Engineer: What is the target, and where is the site?

Analyst: It is an HNH nuclease domain-containing protein from unclassified Acidobacteriota, possibly just one domain of it. The site is mostly helical and rich in arginine and tryptophan.

Engineer: The target sequence is MHEWKIRSSPWYVRREVKKRDKGVCQSCGFDVVRAHREWRRARPPATDRAGRKRWRAARPLWEADHIVPVADGGGECGLDNYRLLCRACHLAVTTAWRASKKSNPAQREYRTA

The starting 79-residue minibinder is SRRIRRLRRALRRAQRRLSRNPNATVRDGERALRRLLRLARRLGISVEDFLDIAYEEGFDFDYFKEKRGFDIYRFYRNN

The predicted pose of the binder on its target:
């Protein structure tokens, strides 16, 4: 069977991609490791429960994104077909991909699993 | 505190075990999370304090939250 299945663990893939890409968004250069560190330092006091809720919601997010989407045949390429994207760049790429599939509905299924 | 340090160590171990296993599944992650929440309960640590500690230790919830619509409070109540 394909190596992709063996390397499909989300925890493993995310760790390896973050390590390889040094915590840097491959589209815009945003440093998610630094952002996470700064976010941790900004933690409100435990007595500020509303502030803590907003703080948790503001945690910097990122994705191990497929360079070639699975729907376009990218699912069997191992870690070389992944890149670190910050949330904003991941949304932009996903939105653009969905728009391109709107003109070809027969291929509209998934971008990622 | 001693109970907080115990939870932090358990979080780090669980994260390492999941991230070093290329065959770990979402179910493996859910089992690990269930064990961590039970530990937090035994130690008298609220779910809110558990979340703060887990995020600070870098426990990776992001796959659950982003891919599955995961609700930690519902998961806590049911486990």
């Amino acid at each position: 069977m394909h190596e992709w299945k063996i390397r499909s663990s989300p925890w493993y893939v995310r760790r390896e991609v973050k390590k390889r890409d040094k915590g840097v968004c491959q589209s815009c250069g945003f440093d998610v490791v630094r952002a996470h560190r700064e976010w941790r330092r900004a933690r409100p006091p435990a007595t500020d429960r509303a502030g803590r809720k907003r703080w948790r919601a503001a945690r910097p997010l990122w994705e191990a994104d497929h360079i070639v989407p699975v729907a376009d045949g990218g699912g069997e390429c191992g870690l070389d077909n992944y890149r670190l994207l910050c949330r904003a760049c991941h949304l932009a790429v996903t939105t653009a991909w969905r728009a391109s599939k709107k003109s070809n509905p027969a291929q509209r299924e998934y971008r990622t699993a | 505190s001693r109970r907080i340090r115990r939870l932090r160590r358990a979080l780090r171990r669980a994260q390492r075990r999941l991230s070093r296993n290329p065959n770990a599944t979402v179910r493996d992650g859910e089992r690990a999370l269930r064990r961590l929440l039970r530990l937090a309960r035994r130690l008298g640590i609220s779910v809110e304090d558990f979340l703060d500690i887990a995020y600070e230790e870098g426990f990776d919830f992001d796959y659950f939250k982003e891919k599955r619509g995961f609700d930690i409070y519902r998961f806590y109540r049911n486990n």

Analyst: All structures, and all verdicts on binding, are computed rather than measured. Mutations always refer to the binder, and the incumbent is the best design so far.

Engineer: Is binding worse or better with L18Q/P22I/E66Q?

Analyst: Far worse, by prediction, with no reliable pose. Originally, L18 in the first helix lies against target W11, while loop residue P22 meets target Y12 and hydrogen-bonds to S9 through the backbone. Losing a hydrophobe and a rigid proline may outweigh removing E66's charge near target E63.

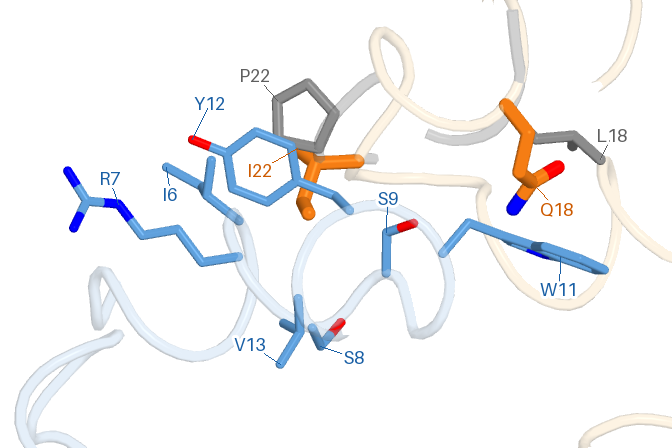
P22I and L18Q laid onto the earlier pose near target S9, W11 and Y12, with old side chains gray, new ones orange and target residues blue. In every panel, a dashed line is a polar contact in that particular model; the description keeps to bonds found in a majority of the models.

Engineer: Quick sanity check on N23F/D60E: gain, loss, or wash?

Analyst: A large predicted gain, making this variant the incumbent. Loop residue 60 keeps its salt bridge to target R14 and adds a hydrogen bond involving the backbone with target W11, perhaps through glutamate's longer reach. F23, like the asparagine, only grazes target S9. Neither mutation can take sole credit.

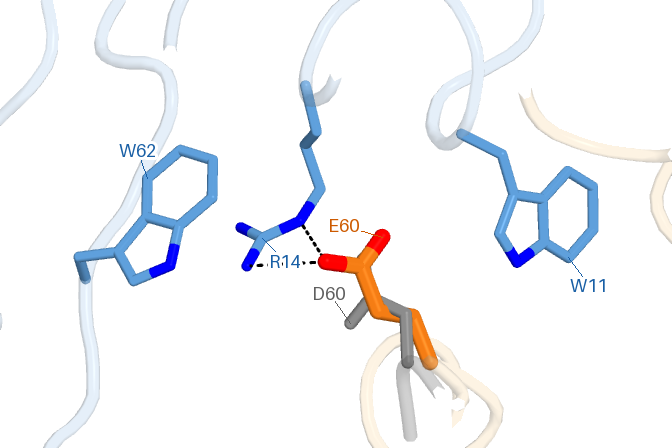
D60E beside target W11, R14 and W62.

Engineer: Does F23L/E56D/D62W reduce binding?

Analyst: Yes, a reduction is predicted. E56, in the third helix, lies along target W39, R40, R43 and W55. The shorter aspartate bridges to those arginines but loses the packing. W62 trades a salt bridge to target R59 for contact with R14, and L23 stays marginal.

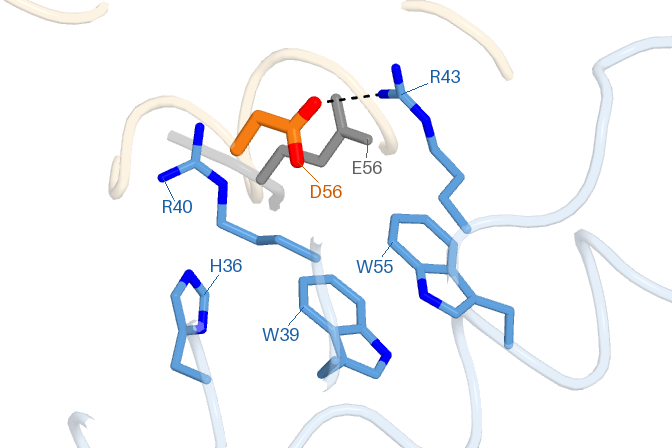
E56D among target H36, W39, R40, R43 and W55.

Engineer: Would L18V/A24S/D52N hurt how this binder sticks?

Analyst: Yes, it's predicted to hurt badly, leaving no dependable pose. The incumbent's L18 and A24 touch target W11, and its D52 pairs with target R52 and R56. Less hydrophobic cover and a missing charge could both matter.

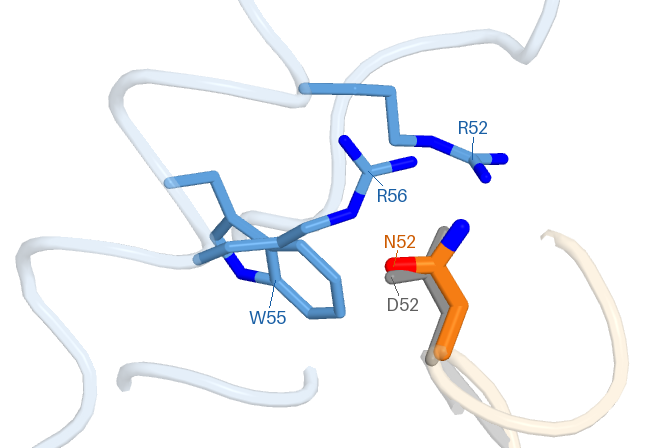
D52N laid onto the earlier pose near target R52, W55 and R56.

Engineer: Worse or better with S19D/Y55V/E60Y?

Analyst: Predicted binding is far worse. Y60 touches target W11 but has no charge to pair with R14. D19 keeps target R15 and loses W11. V55 still meets target W39 and R59, though with a smaller side chain.

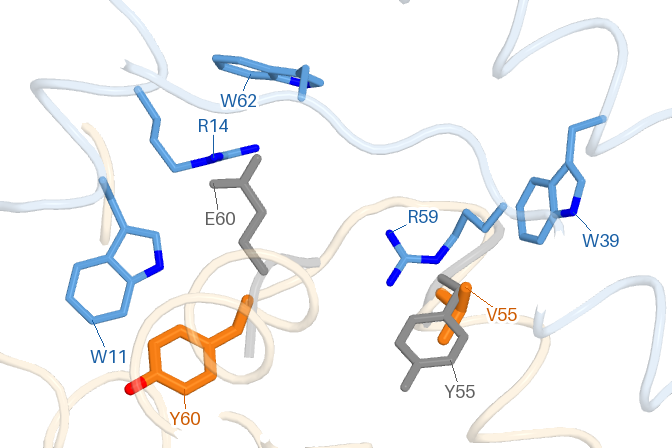
Y55V and E60Y with target W11, R14, W39 and R59.

Engineer: Is S19I/P22M/E60W a gain, loss, or wash?

Analyst: A large predicted loss, and the pose shifts. W60 has no stable partner, giving up the salt bridge to target R14. M22 leaves target S9 and Y12 for W4, I19 swaps target R15 for Y12, and binder N21 loses its bond to target S9.

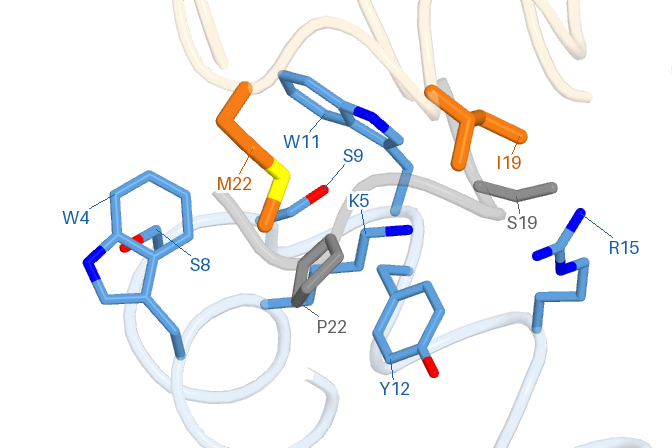
S19I and P22M near target W4, S9, W11, Y12 and R15.

Engineer: Does A24I/Y63Q/F64I reduce binding?

Analyst: No, it's predicted to increase it, so this becomes the incumbent, retaining F23 and E60. The partners are unchanged: loop residue 24 and fourth-helix residue 64 meet target W11, and 63 meets target P10. The isoleucines may fit the tryptophan better, but the contacts don't establish that.

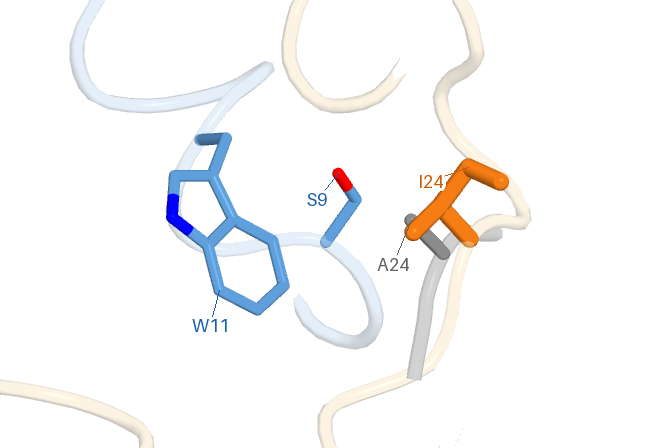
A24I beside target S9 and W11.

Engineer: Would F23E/E56K/D62E hurt?

Analyst: Yes, severely, in a prediction that yields no trustworthy pose. K56 would put a positive charge by target R40 and R43, where glutamate bridged to R43, so repulsion is plausible. The variant also removes F23's ring, which in this incumbent rests against target K5.

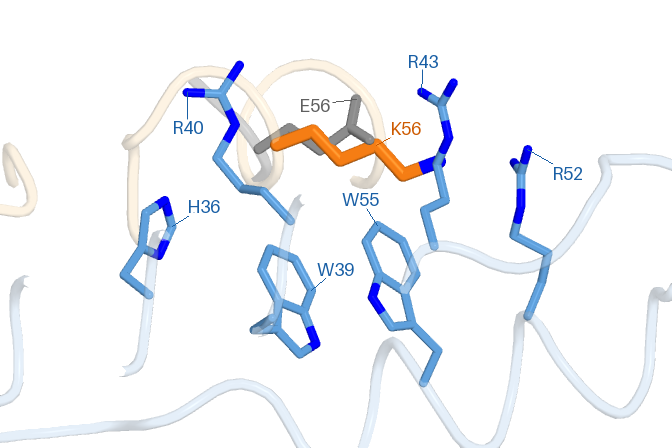
E56K laid onto the earlier pose among target W39, R40, R43 and W55.

Engineer: Is binding worse or better with S19E/E57D/E60D?

Analyst: Far worse in the model, with a shifted pose. E19 gains a salt bridge to target R15, but D57 loses the one to target R40. D60 still bridges to target R14 without lying against it. Shorter acids seem to fit less well.

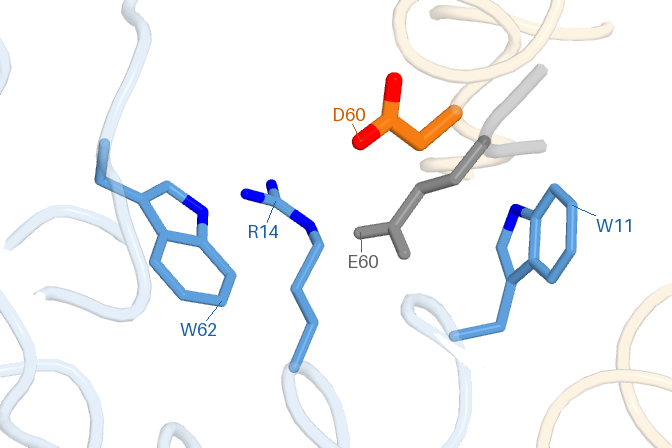
E60D beside target W11, R14 and W62.

Engineer: Quick check on I24V/E48M/E60N: gain, loss, or wash?

Analyst: A predicted loss. V24 keeps target W11 and adds a backbone bond to S9, and M48 settles against target R56. Neutral N60, however, cannot form the salt bridge to target R14, which may outweigh those additions.

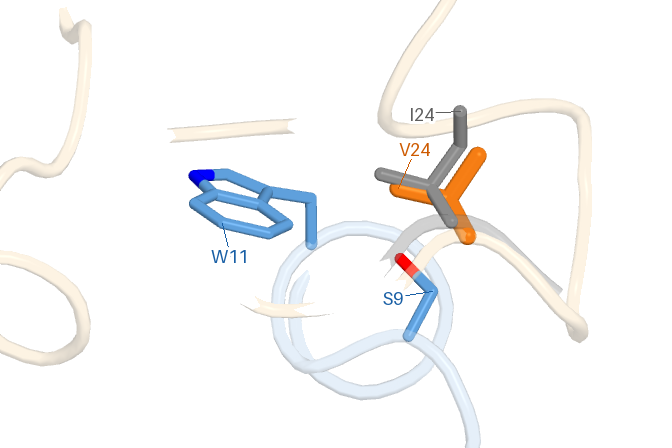
I24V beside target S9 and W11.

Engineer: Does N21M/F59L reduce binding?

Analyst: Yes, sharply, as predicted. Loop residue N21 has a backbone-mediated hydrogen bond with target S9, whereas methionine only brushes S9 and Y12. L59 newly reaches target W11, but binder E57 loses its bridge to target R40.

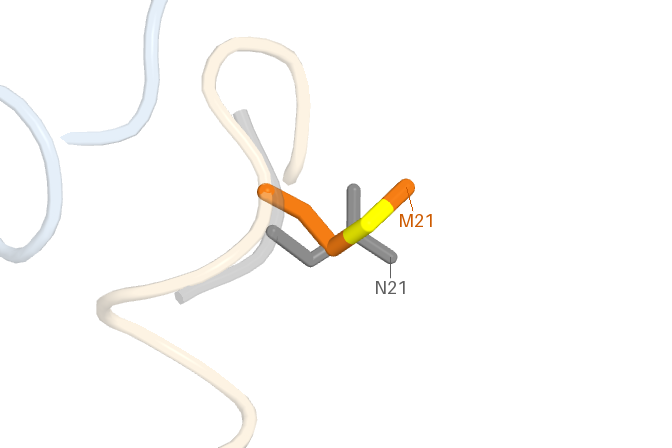
N21M, with no target residue close enough to draw.

Engineer: Would N21M/D28E hurt?

Analyst: Yes, it's expected to hurt a lot. Position 28, in the second helix, has no lasting target contact with either acid. Suspicion therefore falls on M21, which again loses the bond to target S9.

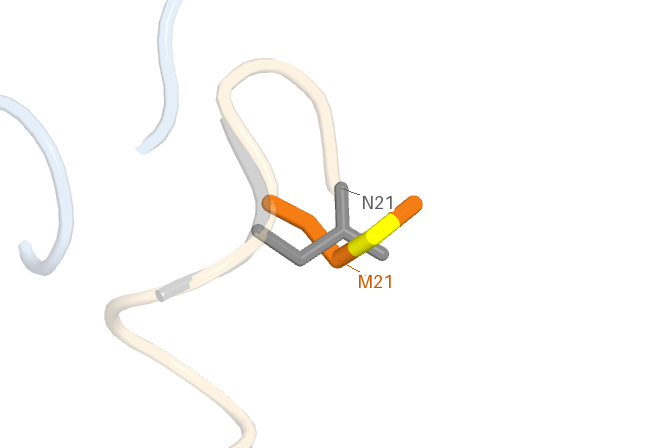
N21M, shown without target residues because none is near enough.

Engineer: Worse or better with N21Y/E56L?

Analyst: Far worse by prediction, and the pose is different. Y21 loses target S9 and just skims P10. L56 keeps glutamate's packing partners but loses the bridge to target R43 and the hydrogen bonds with H36 and R40. Packing alone may not suffice there.

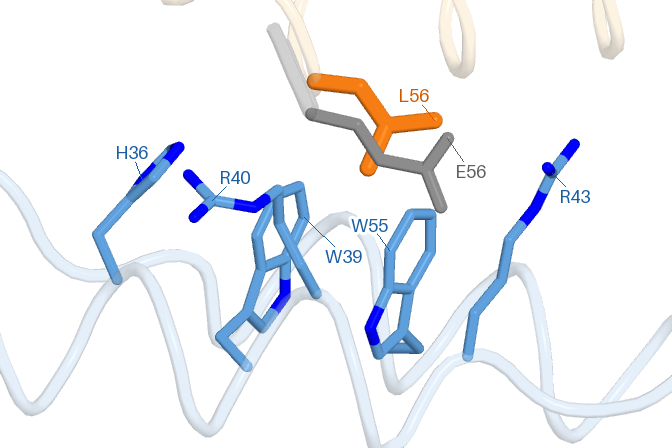
E56L among target H36, W39, R40, R43 and W55.

Engineer: And N21M/I53E: gain, loss, or wash?

Analyst: A large computed loss. E53 creates a salt bridge to target R43 where isoleucine had no steady partner. But M21 loses target S9, and binder P22 leaves target Y12. Asparagine may help hold this loop in shape.

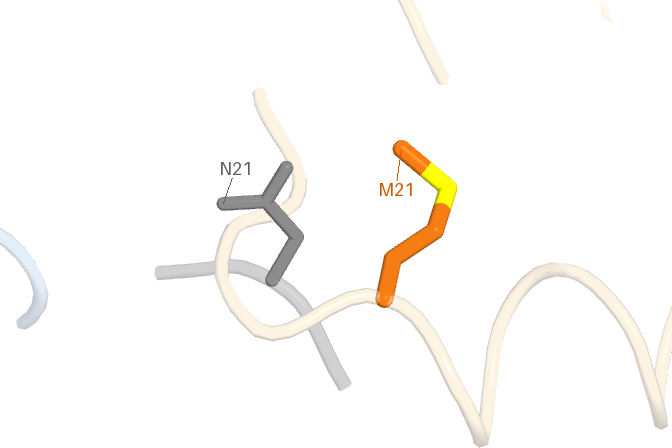
N21M, with no target residue within drawing range.

Engineer: Does P22K/E48D reduce binding?

Analyst: Yes, the predicted drop is large, and the pose moves. K22 finds no stable partner, losing proline's backbone bond to target S8 and its contact with Y12. D48 leaves the fringe of target R56 and pairs with R40, apparently without compensating.

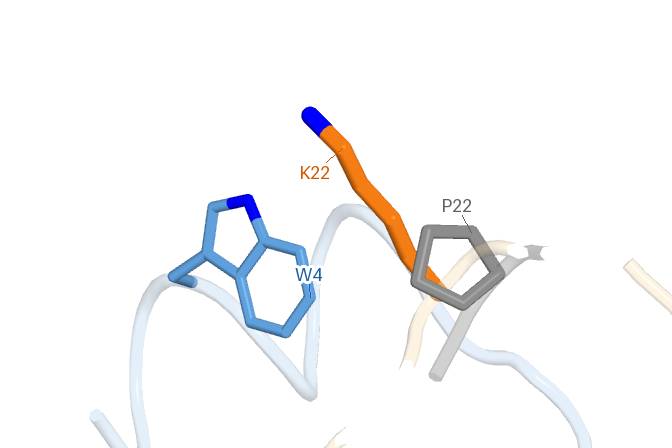
P22K near target W4, with the old binder laid onto the new pose.

Engineer: Would E60Y/Q63V hurt?

Analyst: Yes, it's predicted to hurt. Y60 keeps the hydrogen bond with target W11 and lies against W11 and R14, while V63 adds target W11 to its P10 contact. The salt bridge to target R14 is gone, again suggesting that charge matters at 60.

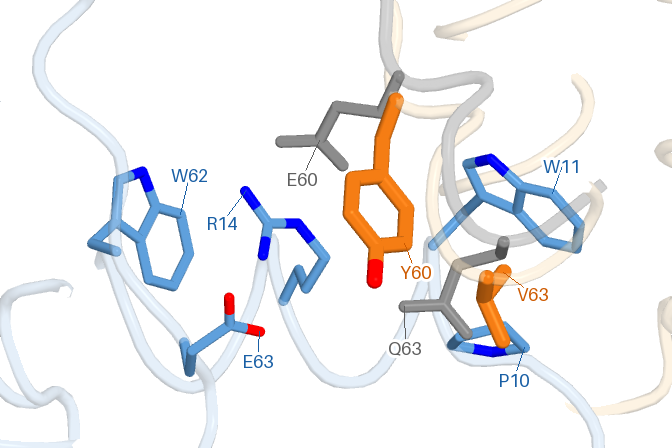
E60Y and Q63V with target P10, W11 and R14.

Engineer: Is binding worse or better with P22L/F23L?

Analyst: Much worse, the prediction says. L22 keeps target Y12 and reaches W4, but its backbone bond moves from target S8 to S9, and L23 loses target K5. Farther away, binder E57 loses its bridge to target R40, so the loop may help position the whole binder.

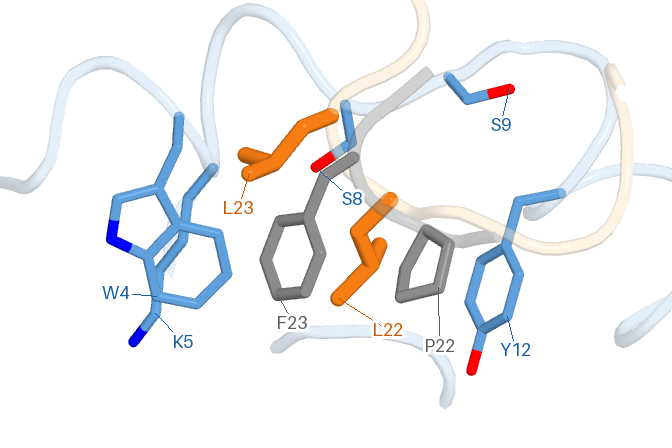
P22L and F23L near target W4, K5, S8, S9 and Y12.

Engineer: Sanity check on L18V/S19K: gain, loss, or wash?

Analyst: A large modelled loss. V18 keeps target W11 and adds a hydrogen bond with S9. K19 touches target W11 and R15 but brings a positive charge close to target K18, which is probably unfavorable. Binder E57's bridge to target R40 also disappears.

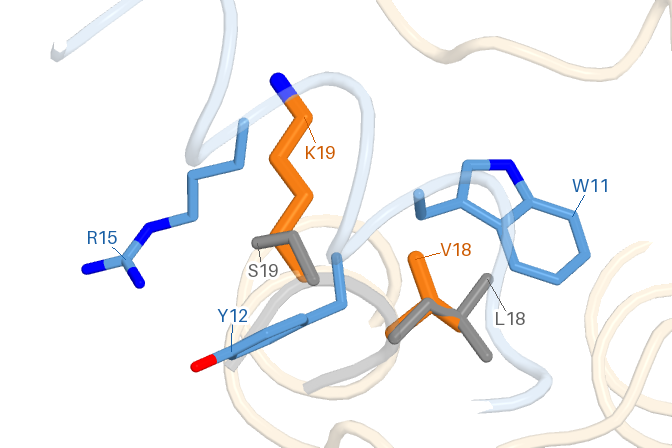
S19K and L18V beside target W11, Y12 and R15.

Engineer: Does L18V/P22M/I24F reduce binding?

Analyst: Yes, it's predicted to reduce it. V18 and F24 still touch target W11, and M22 keeps target Y12 while its backbone bond moves from S8 to S9. Such similar contacts don't explain the decline well.

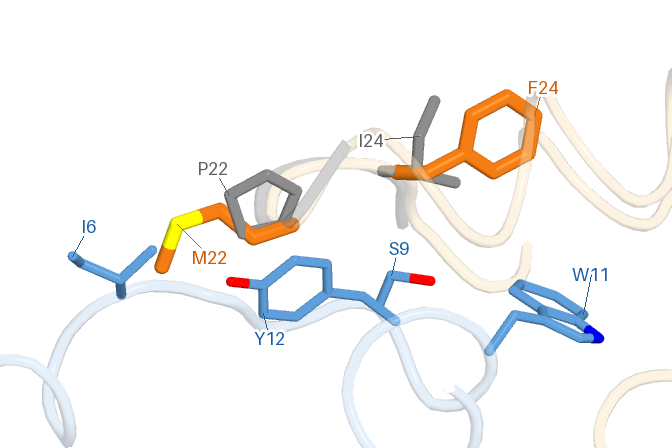
P22M and I24F near target S9, W11 and Y12.

Engineer: Which design is best overall?

Analyst: The one carrying N23F/A24I/D60E/Y63Q/F64I, predicted to bind far better than the start, with a confidently modelled interface. Its sequence is SRRIRRLRRALRRAQRRLSRNPFITVRDGERALRRLLRLARRLGISVEDFLDIAYEEGFEFDQIKEKRGFDIYRFYRNN

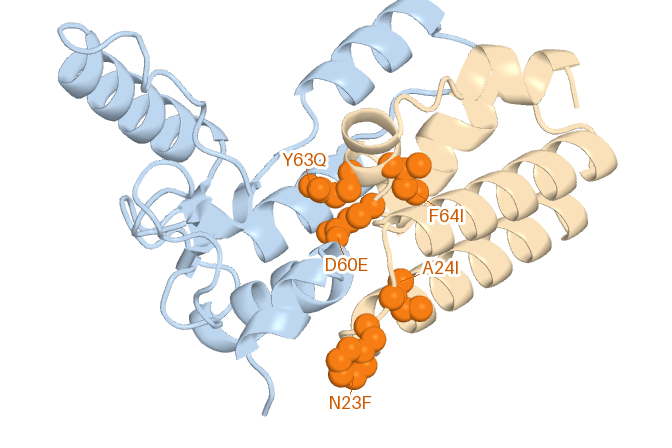
The final complex, with the target pale blue, the binder pale orange and side chains that differ from the start as orange spheres.

Engineer: What does this target want from a binder?

Analyst: The predictions favor aliphatic side chains around target W11, supplied by binder L18, I24 and I64. Nearby, they favor small S19 against target R15, then N21, P22 and F23 along target S9, Y12 and K5 respectively. Binder V26 and Q63 cover target P10.

They also favor acids that reach the arginines: binder D52 for target R52 and R56, E56 for R43, E57 for R40, and E60 for R14. Glutamate suits 56 and 60, probably because it both pairs and packs, while binder Y55 adds an aromatic ring against target W39, R56 and R59.

Mutations came in groups, so individual roles remain inferences. Still, the predictions argue against replacing binder N21 or P22, shortening or neutralizing those acids, and putting lysine at 19 or 56. A new salt bridge is not worth pursuing at the expense of the loop or the existing pairs.